The binder in this study covers a patch of helices and loops on a protein-disulfide reductase from Rhabditida, in and around the enzyme's Trp-Cys-Pro-Pro-Cys motif.

Target sequence: MSELLAGVKLMDQDLEPVDPEVLKGKVVGLYFSAGWCPPCRQFTPKLKRFYEEIKKTHPEFEVIFVSRDKESQDLNEYFAEHMGSWLAIPFGEPKIQELLAQYEVKTIPSMRIIKPNGDVVVQDARTEIQEKGSDPEALWEEWLAFYE

The starting design is a helical minibinder of 75 residues: QYDGYDLENEEEKRQFVRDSVYMLNYLIRKVSPEELDEFEKAQIAFYREYREEILEYYRENGLYELLEEIEKLLQ

Computed backbone of the complex, before any changes:
């Protein structure tokens, strides 16, 4: 687990706290998104489909929603109603800005795939899922070729 | 930017316009213009390119109450 994710506060779709130790050894997709954002709302279902397929055979894959929503209620509604069964950083957590700065995120939707050590495996996973996500295993195998 | 929409397709362009109206209405109600962050500004700048289509949607759907604010935001 990378230094930037150590001790991160996480919640599941029921908005219940999740121990960040669940990220140990995981390949993490950092999904930068917001409920107000129309291209995010268009992309989220595609990511959800990809996630659901990949998790069947690759339980080491996890997604963390890193929100740009302006209010806790907006974040919570978008996460619970439109996203997959992955994790989110609660509203107001300083880690949100730290991750935006660390990974130099300038636009949303954006998604990075990172190794357990925090290094970026896939810089523009949003585009790759949008273009290649119809064959999730093939795309995953491409990503793992870089993981080594 | 245009991800998720094929703006050469008329149906997708209409959906794009409807989605932009949703976002713009939301932002006007929740965020003053001076409090917009870089992500909101980038999305708004993207919609400026389609300013006329968006304003036409407001007019065609009788959304005159918001029209002045939207015109300023998209300027």
């Amino acid at each position: 687990m990378s230094e930037l994710l150590a001790g991160v506060k996480l919640m599941d779709q029921d908005l219940e706290p999740v121990d960040p130790e669940v990220l140990k050894g995981k390949v993490v997709g950092l999904y930068f998104s917001a409920g107000w954002c129309p291209p995010c709302r268009q992309f989220t279902p595609k990511l959800k489909r990809f996630y659901e397929e990949i998790k069947k055979t690759h339980p080491e894959f996890e997604v963390i929603f890193v929100s740009r929503d302006k209010e806790s209620q907006d974040l919570n509604e978008y996460f619970a109603e439109h996203m997959g069964s992955w994790l989110a950083i609660p509203f107001g957590e300083p880690k949100i800005q730290e991750l935006l700065a660390q990974y130099e995120v300038k636009t949303i939707p954006s998604m990075r795939i990172i190794k357990p050590n925090g290094d970026v495996v896939v810089q523009d996973a949003r585009t790759e899922i949008q273009e290649k996500g119809s064959d999730p295993e093939a795309l995953w195998e491409e990503w793992l070729a870089f993981y080594e | 930017q245009y991800d998720g929409y094929d703006l050469e397709n008329e149906e997708e362009k209409r959906q794009f316009v409807r989605d932009s109206v949703y976002m713009l209405n939301y932002l006007i109600r929740k965020v003053s213009p001076e409090e917009l962050d870089e992500f909101e500004k980038a999305q708004i700048a993207f919609y400026r390119e389609y300013r006329e289509e968006i304003l036409e949607y407001y007019r065609e759907n009788g959304l005159y109450e918001l029209l002045e604010e939207i015109e300023k935001l998209l300027q």

All structures and outcomes here are computed rather than measured, so real binding may differ. Every substitution is in the binder, and each mutant is built from and compared with the best design so far, called the working design.

Problem: Does the Asp19→Trp, Glu40→Phe mutant hold onto the target as well as the starting design?

Solution: No, it is predicted to hold on less well. Acidic residues in binder helices 1 and 2 become bulky aromatics. Neither design can be placed reliably on the target, so contacts offer no explanation.

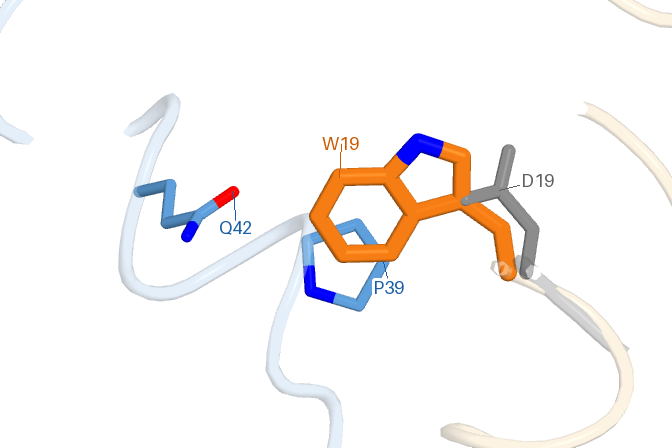
Asp19→Trp near target Pro39 and Gln42, with the old binder laid onto the new pose, the old side chain gray, the new one orange and target residues blue. Only one of the repeated predictions is pictured each time, with dashes for its possible hydrogen bonds; a bond that most other predictions lack is treated as absent in the text.

Problem: Are Phe39→Leu, Glu40→Gln and Gln43→Glu a help, a hindrance, or neither?

Solution: A hindrance to predicted binding. Binder helix 2 loses a ring, and a negative charge moves along by one turn. The binding position remains uncertain, and the starting design stays.

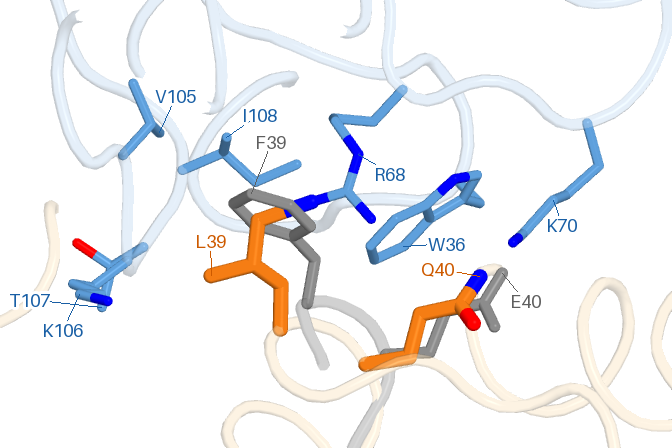
Phe39→Leu and Glu40→Gln with target Trp36, Arg68, Lys70, Lys106 and Ile108.

Problem: Judge the Tyr26→Phe, Glu35→Thr, Glu40→Trp mutant: does binding drop?

Solution: Yes, computed binding drops. The binder gives up a hydroxyl in helix 1 and acids in a loop and helix 2. Without a trustworthy pose, the cause is unclear.

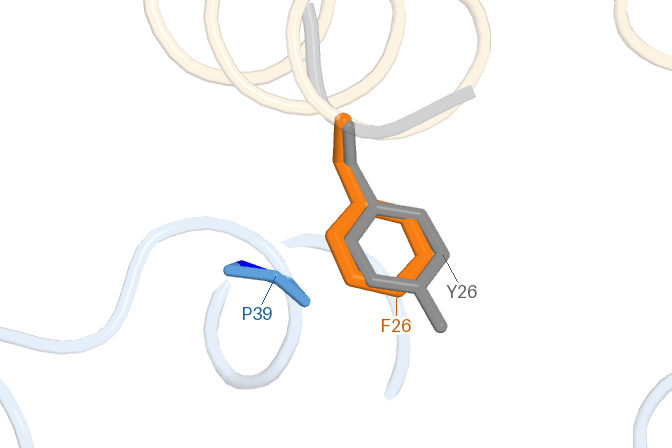
Tyr26→Phe near target Pro39, with the old binder laid onto the new pose.

Problem: Do Lys30→Asn and Tyr47→Ile leave affinity intact?

Solution: Yes, predicted affinity is about the same. These smaller side chains in helices 1 and 2 still leave the binder's placement unresolved, and neither is kept.

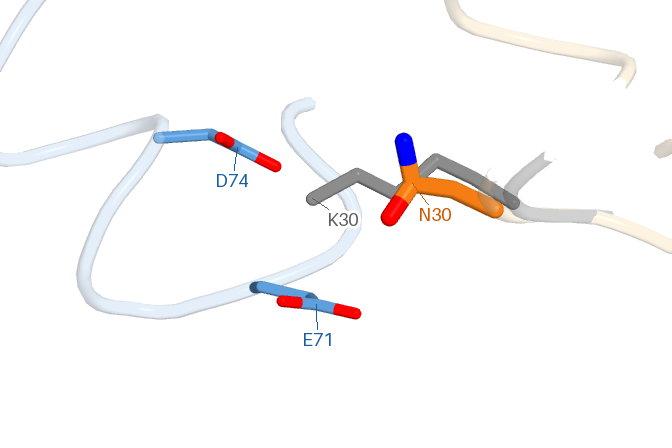
Lys30→Asn with target Glu71 and Asp74.

Problem: Does the Gly4→Tyr, Phe39→Ile mutant hold on as well as before?

Solution: Yes, and it is predicted to hold far better. A well-defined complex appears for the first time. In the binder's opening loop, Tyr4 lies against target Pro39, Gln42, Phe43, Lys46 and Gln130 and hydrogen-bonds to target Arg126. On helix 2, Ile39 nestles among target Arg68, Lys106 and Ile108.

Tyrosine offers a ring and a hydroxyl where glycine has no side chain, while isoleucine may fit the target's aliphatic surfaces better than phenylalanine. Either or both could be responsible. This mutant becomes the working design.

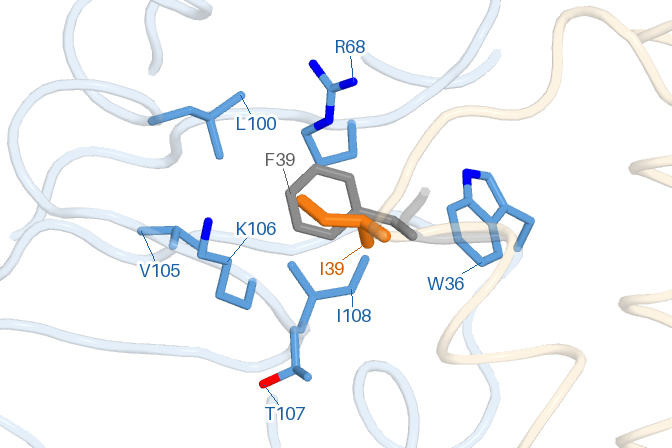
Phe39→Ile with target Trp36, Arg68, Val105, Lys106 and Ile108.

Problem: What is the verdict on Lys30→His, Ala42→Asn and Leu66→Glu: help, hindrance, or neither?

Solution: A help, by prediction. Like the lysine, binder His30 rests against target Lys70 and Glu71, but a hydrogen bond replaces the salt bridge to Glu71. Binder Asn42 hydrogen-bonds to the backbone of target Lys106, which alanine only grazes. Position 66, on helix 3, has no lasting target contact in either form.

Elsewhere, binder Tyr4 gains a hydrogen bond to target Gln130, and binder Glu38 and Ile39 add packing with target Lys106 and Val105, respectively. The new hydrogen bonds plausibly contribute, though no substitution is tested alone. All three join the working design.

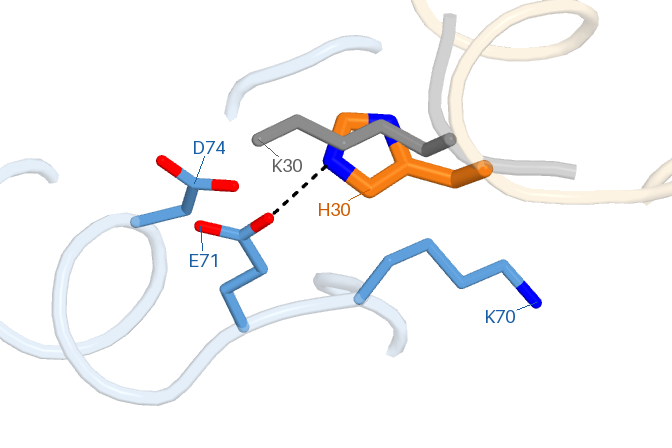
Lys30→His with target Lys70, Glu71 and Asp74.

Problem: Judge Ile28→Ser, Val31→Thr and Lys41→Arg: does binding drop?

Solution: No, modelled binding holds steady. Binder positions 28 and 41 make no persistent target contact before or after. In the loop, Thr31 only brushes target Lys70, where valine packs, while binder Gln43 gains contact with target Ile108. The working design is unchanged.

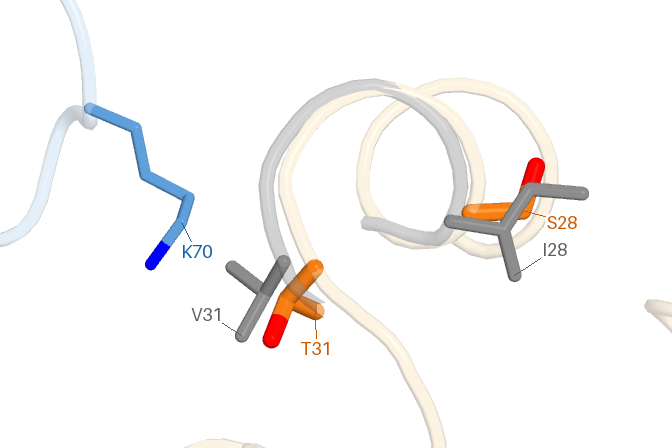
Val31→Thr and Ile28→Ser with target Lys70.

Problem: Do Tyr4→His, His30→Tyr and Glu40→Ile leave affinity intact?

Solution: No, predicted affinity drops sharply. Binder His4 still hydrogen-bonds to target Gln130 but packs only against Gln42, giving up Pro39 and Phe43. Binder Ile40 still touches target Trp36 but cannot make glutamate's salt bridge to target Lys70, which pairs with binder Asp37 instead. Binder Gln1 and Val31 also lose contacts. Since Tyr30 preserves histidine's interactions, positions 4 and 40 are the likelier causes.

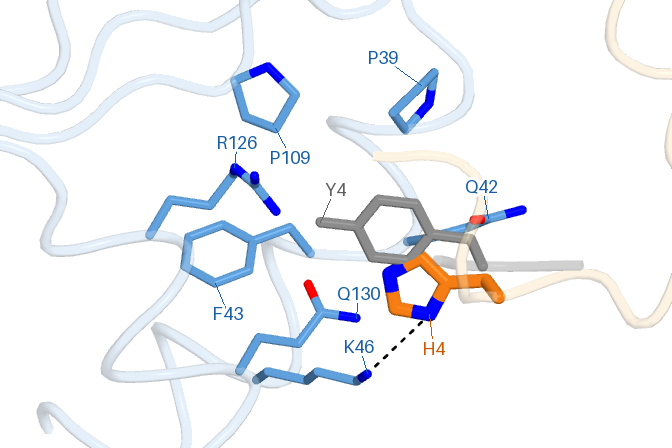
Tyr4→His with target Pro39, Gln42, Phe43 and Gln130.

Problem: Does the Ser20→Val, Glu52→Asp mutant hold on as well as the working design?

Solution: Yes, about as well in the prediction. On helix 1, Val20 just reaches target Pro38, while position 52 stays out of the interface. Binder Tyr4 adds contact with target Lys46 without evident benefit. Neither substitution is kept.

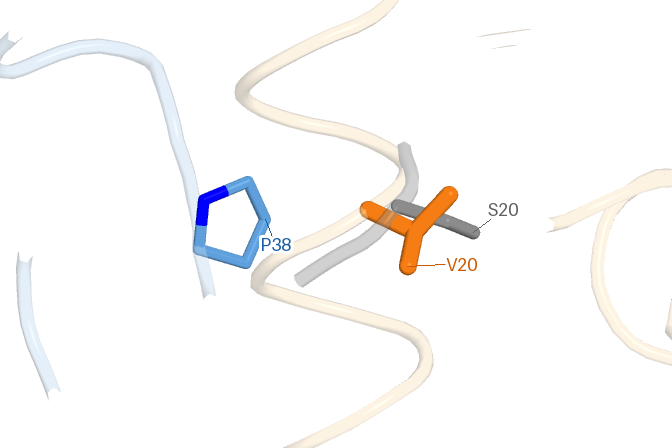
Ser20→Val with target Pro38.

Problem: Are Gln1→Phe, Leu27→Val and Glu40→Ala a help, a hindrance, or neither?

Solution: A major hindrance to predicted binding, and the complex is no longer well defined. In the working design, Gln1 touches target Pro39, Leu27 and Glu40 lie against target Trp36, and Glu40 pairs with target Lys70. Shortening the latter two binder residues may uncover the tryptophan as well as removing the charge pair, although Phe1 could share the blame.

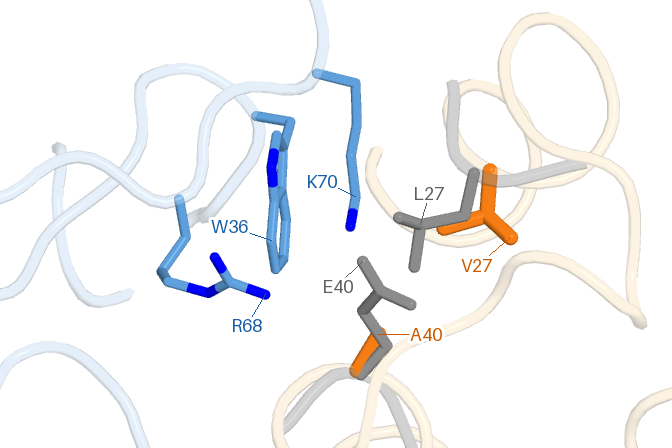
Glu40→Ala and Leu27→Val with target Trp36, Arg68 and Lys70.

Problem: Judge Tyr26→Ser, Glu38→Arg and Ile39→Val: does binding drop?

Solution: Yes, computed binding drops steeply, leaving no reliable pose. Binder Tyr26 ordinarily lies against target Trp36, Lys70 and Asp74, hydrogen-bonding to Asp74 and the Lys70 backbone. Serine is probably too short to do this. Arg38 reverses the charge that pairs with target Lys106, and Val39 trims a side chain in close contact with the target. Any of these could matter.

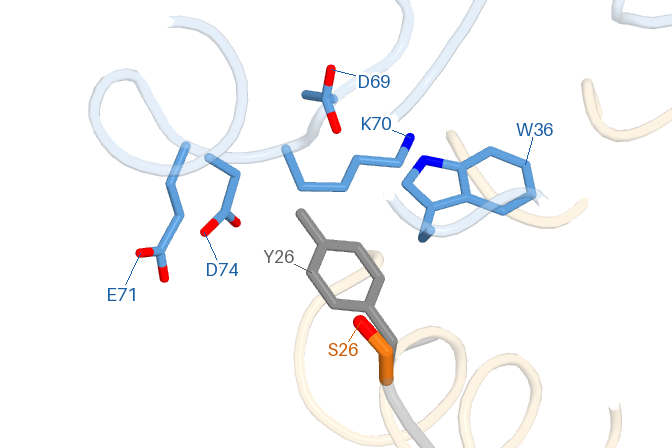
Tyr26→Ser with target Trp36, Lys70 and Asp74, the mutant laid onto the earlier design's pose.

Problem: Do Ser20→Val and Lys41→Arg leave affinity intact?

Solution: Yes, affinity is expected to be intact. Binder Val20 skims target Pro38, and Arg41, like the lysine, finds no regular partner on the target. Binder Tyr4 gains a hydrogen bond to target Arg126, and binder Glu40 a salt bridge to target Arg68, but no clear advantage follows and the working design stays.

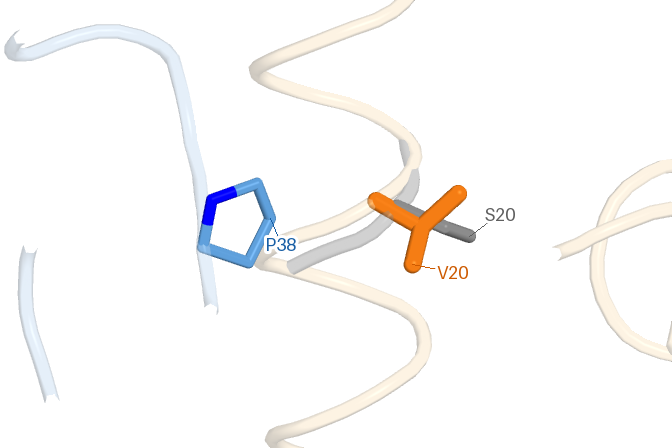
Ser20→Val beside target Pro38.

Problem: Does the His30→Gln, Val31→Asp, Gln43→Phe mutant hold on as well as before?

Solution: No, it is predicted to hold far less well. Binder Phe43 extends glutamine's contact with target Trp36 to Cys37, Pro39 and Ile108. However, binder position 30 loses target Glu71, position 31 loses target Lys70, Gln1 leaves target Pro39, and Tyr4 shifts from target Gln42 and Phe43 toward Pro109 and Arg126. Binder Asp3 also approaches the like-charged target Glu131. Extra packing in one place seems unable to offset disruption elsewhere.

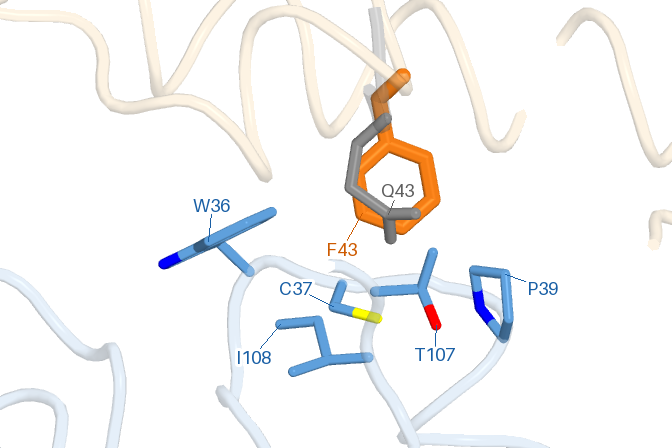
Gln43→Phe with target Trp36, Cys37, Pro39 and Ile108.

Problem: What is the verdict on Tyr5→Lys, Tyr22→Glu and Glu38→Leu: help, hindrance, or neither?

Solution: A large hindrance in the model, with the binder's placement now uncertain. Binder Tyr5 only grazes target Pro38 and Gln42, but Tyr22 rests on target Trp36 and Glu38 pairs with target Lys106. Putting an acid beside the tryptophan and removing that salt bridge are both plausible costs.

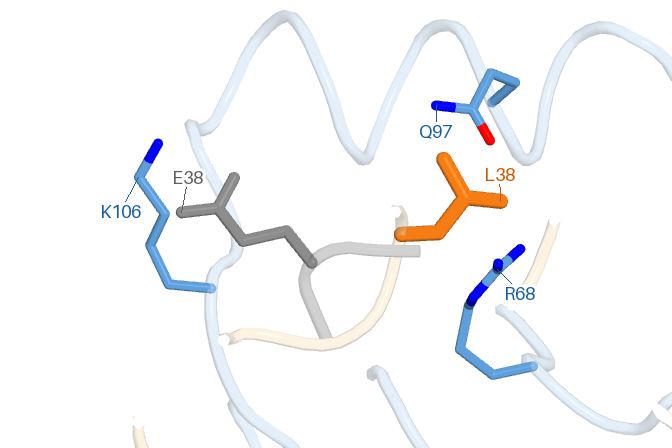
Glu38→Leu with target Arg68, Gln97 and Lys106, the mutant laid onto the earlier design's pose.

Problem: Judge Tyr22→Phe and Glu38→Asp: does binding drop?

Solution: No, predicted binding holds steady. Binder Phe22 loses regular contact with target Trp36, and Asp38 stops packing against target Lys106 but keeps the salt bridge. This suggests that charge matters more than length at position 38, and that the contact from position 22 is dispensable. The mutant is not carried forward.

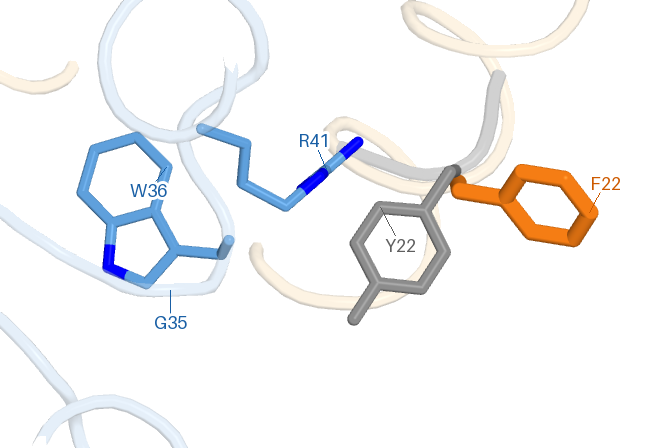
Tyr22→Phe with target Gly35, Trp36 and Arg41.

Problem: Do Gln1→Ile, His30→Glu and Gln43→Tyr leave affinity intact?

Solution: No, computed affinity falls a long way. Binder Ile1 loses target Pro39, and binder Glu30 loses target Lys70 and Glu71, perhaps repelled by the latter. Binder Tyr4, Tyr26 and Glu38 stop packing against target Phe43, Lys70 and Lys106, respectively. Binder Tyr43 stays on target Trp36 and adds a hydrogen bond to the target's Ile108 backbone, but this and new contacts elsewhere with target Lys70 and Arg126 apparently cannot compensate.

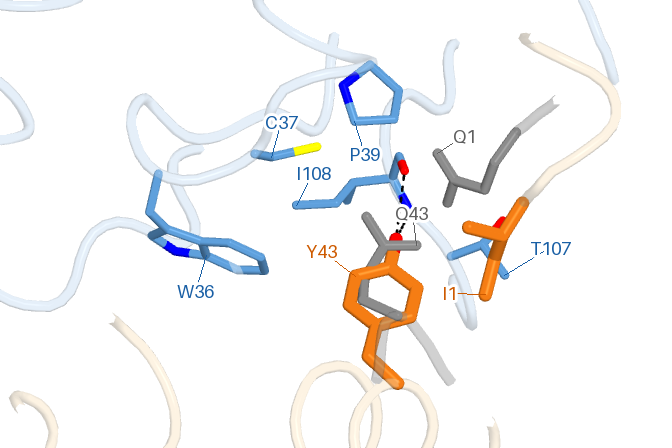
Gln43→Tyr and Gln1→Ile with target Trp36, Cys37, Pro39 and Ile108.

Problem: Does the Ser20→Val, Glu69→Lys mutant still hold on as well?

Solution: Yes, it is expected to hold just as well. Binder Val20 again makes only glancing contact with target Pro38, and the charge reversal on helix 3 lies outside the interface. Binder Gln43 picks up target Ile108, but the working design stands.

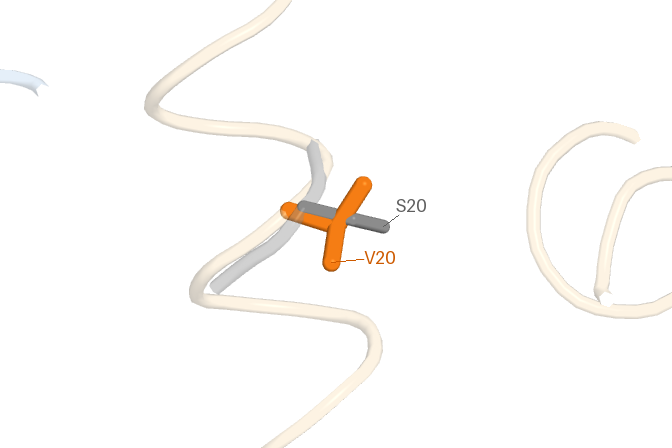
Ser20→Val, with no target residue near enough to be drawn.

The best design overall carries Gly4→Tyr, Lys30→His, Phe39→Ile, Ala42→Asn and Leu66→Glu. It has a confidently modelled interface and is predicted to bind far better than the start.

Final sequence: QYDYYDLENEEEKRQFVRDSVYMLNYLIRHVSPEELDEIEKNQIAFYREYREEILEYYRENGLYEELEEIEKLLQ

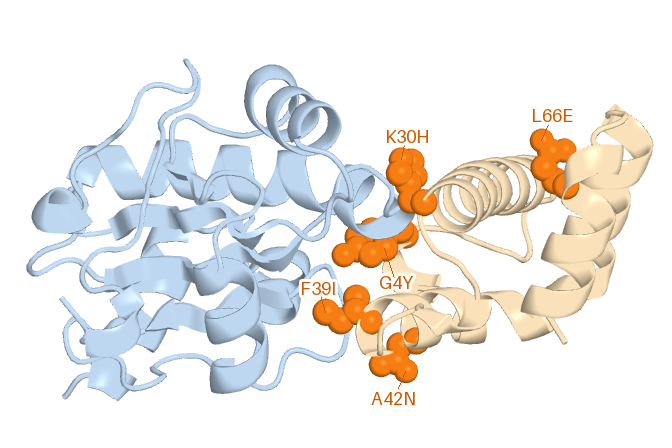
The final complex, with the target pale blue, the binder pale orange and side chains that differ from the start as orange spheres.

Against this target, the predictions favor tyrosine at binder position 4, spanning target Pro39, Gln42, Phe43 and Gln130, together with isoleucine at 39 against target Arg68, Val105, Lys106 and Ile108. Between these patches, binder Met23, Tyr26, Leu27, Glu40 and Gln43 surround target Trp36. The favored polar contacts pair binder acids at 37, 38 and 40 with target Arg68, Lys106 and Lys70, and add hydrogen bonds from binder Tyr26, His30 and Asn42 to target Asp74, Glu71 and the Lys106 backbone, respectively.

Because substitutions come in groups, the warnings are inferences. The predictions disfavor combinations that shrink binder Tyr4, Tyr26 or Leu27, remove the acid at 38 or 40, or put an aromatic ring at 43 while giving up the contact between position 30 and target Glu71. The changes tried at peripheral binder positions 20, 28, 41, 52 and 69 make little predicted difference.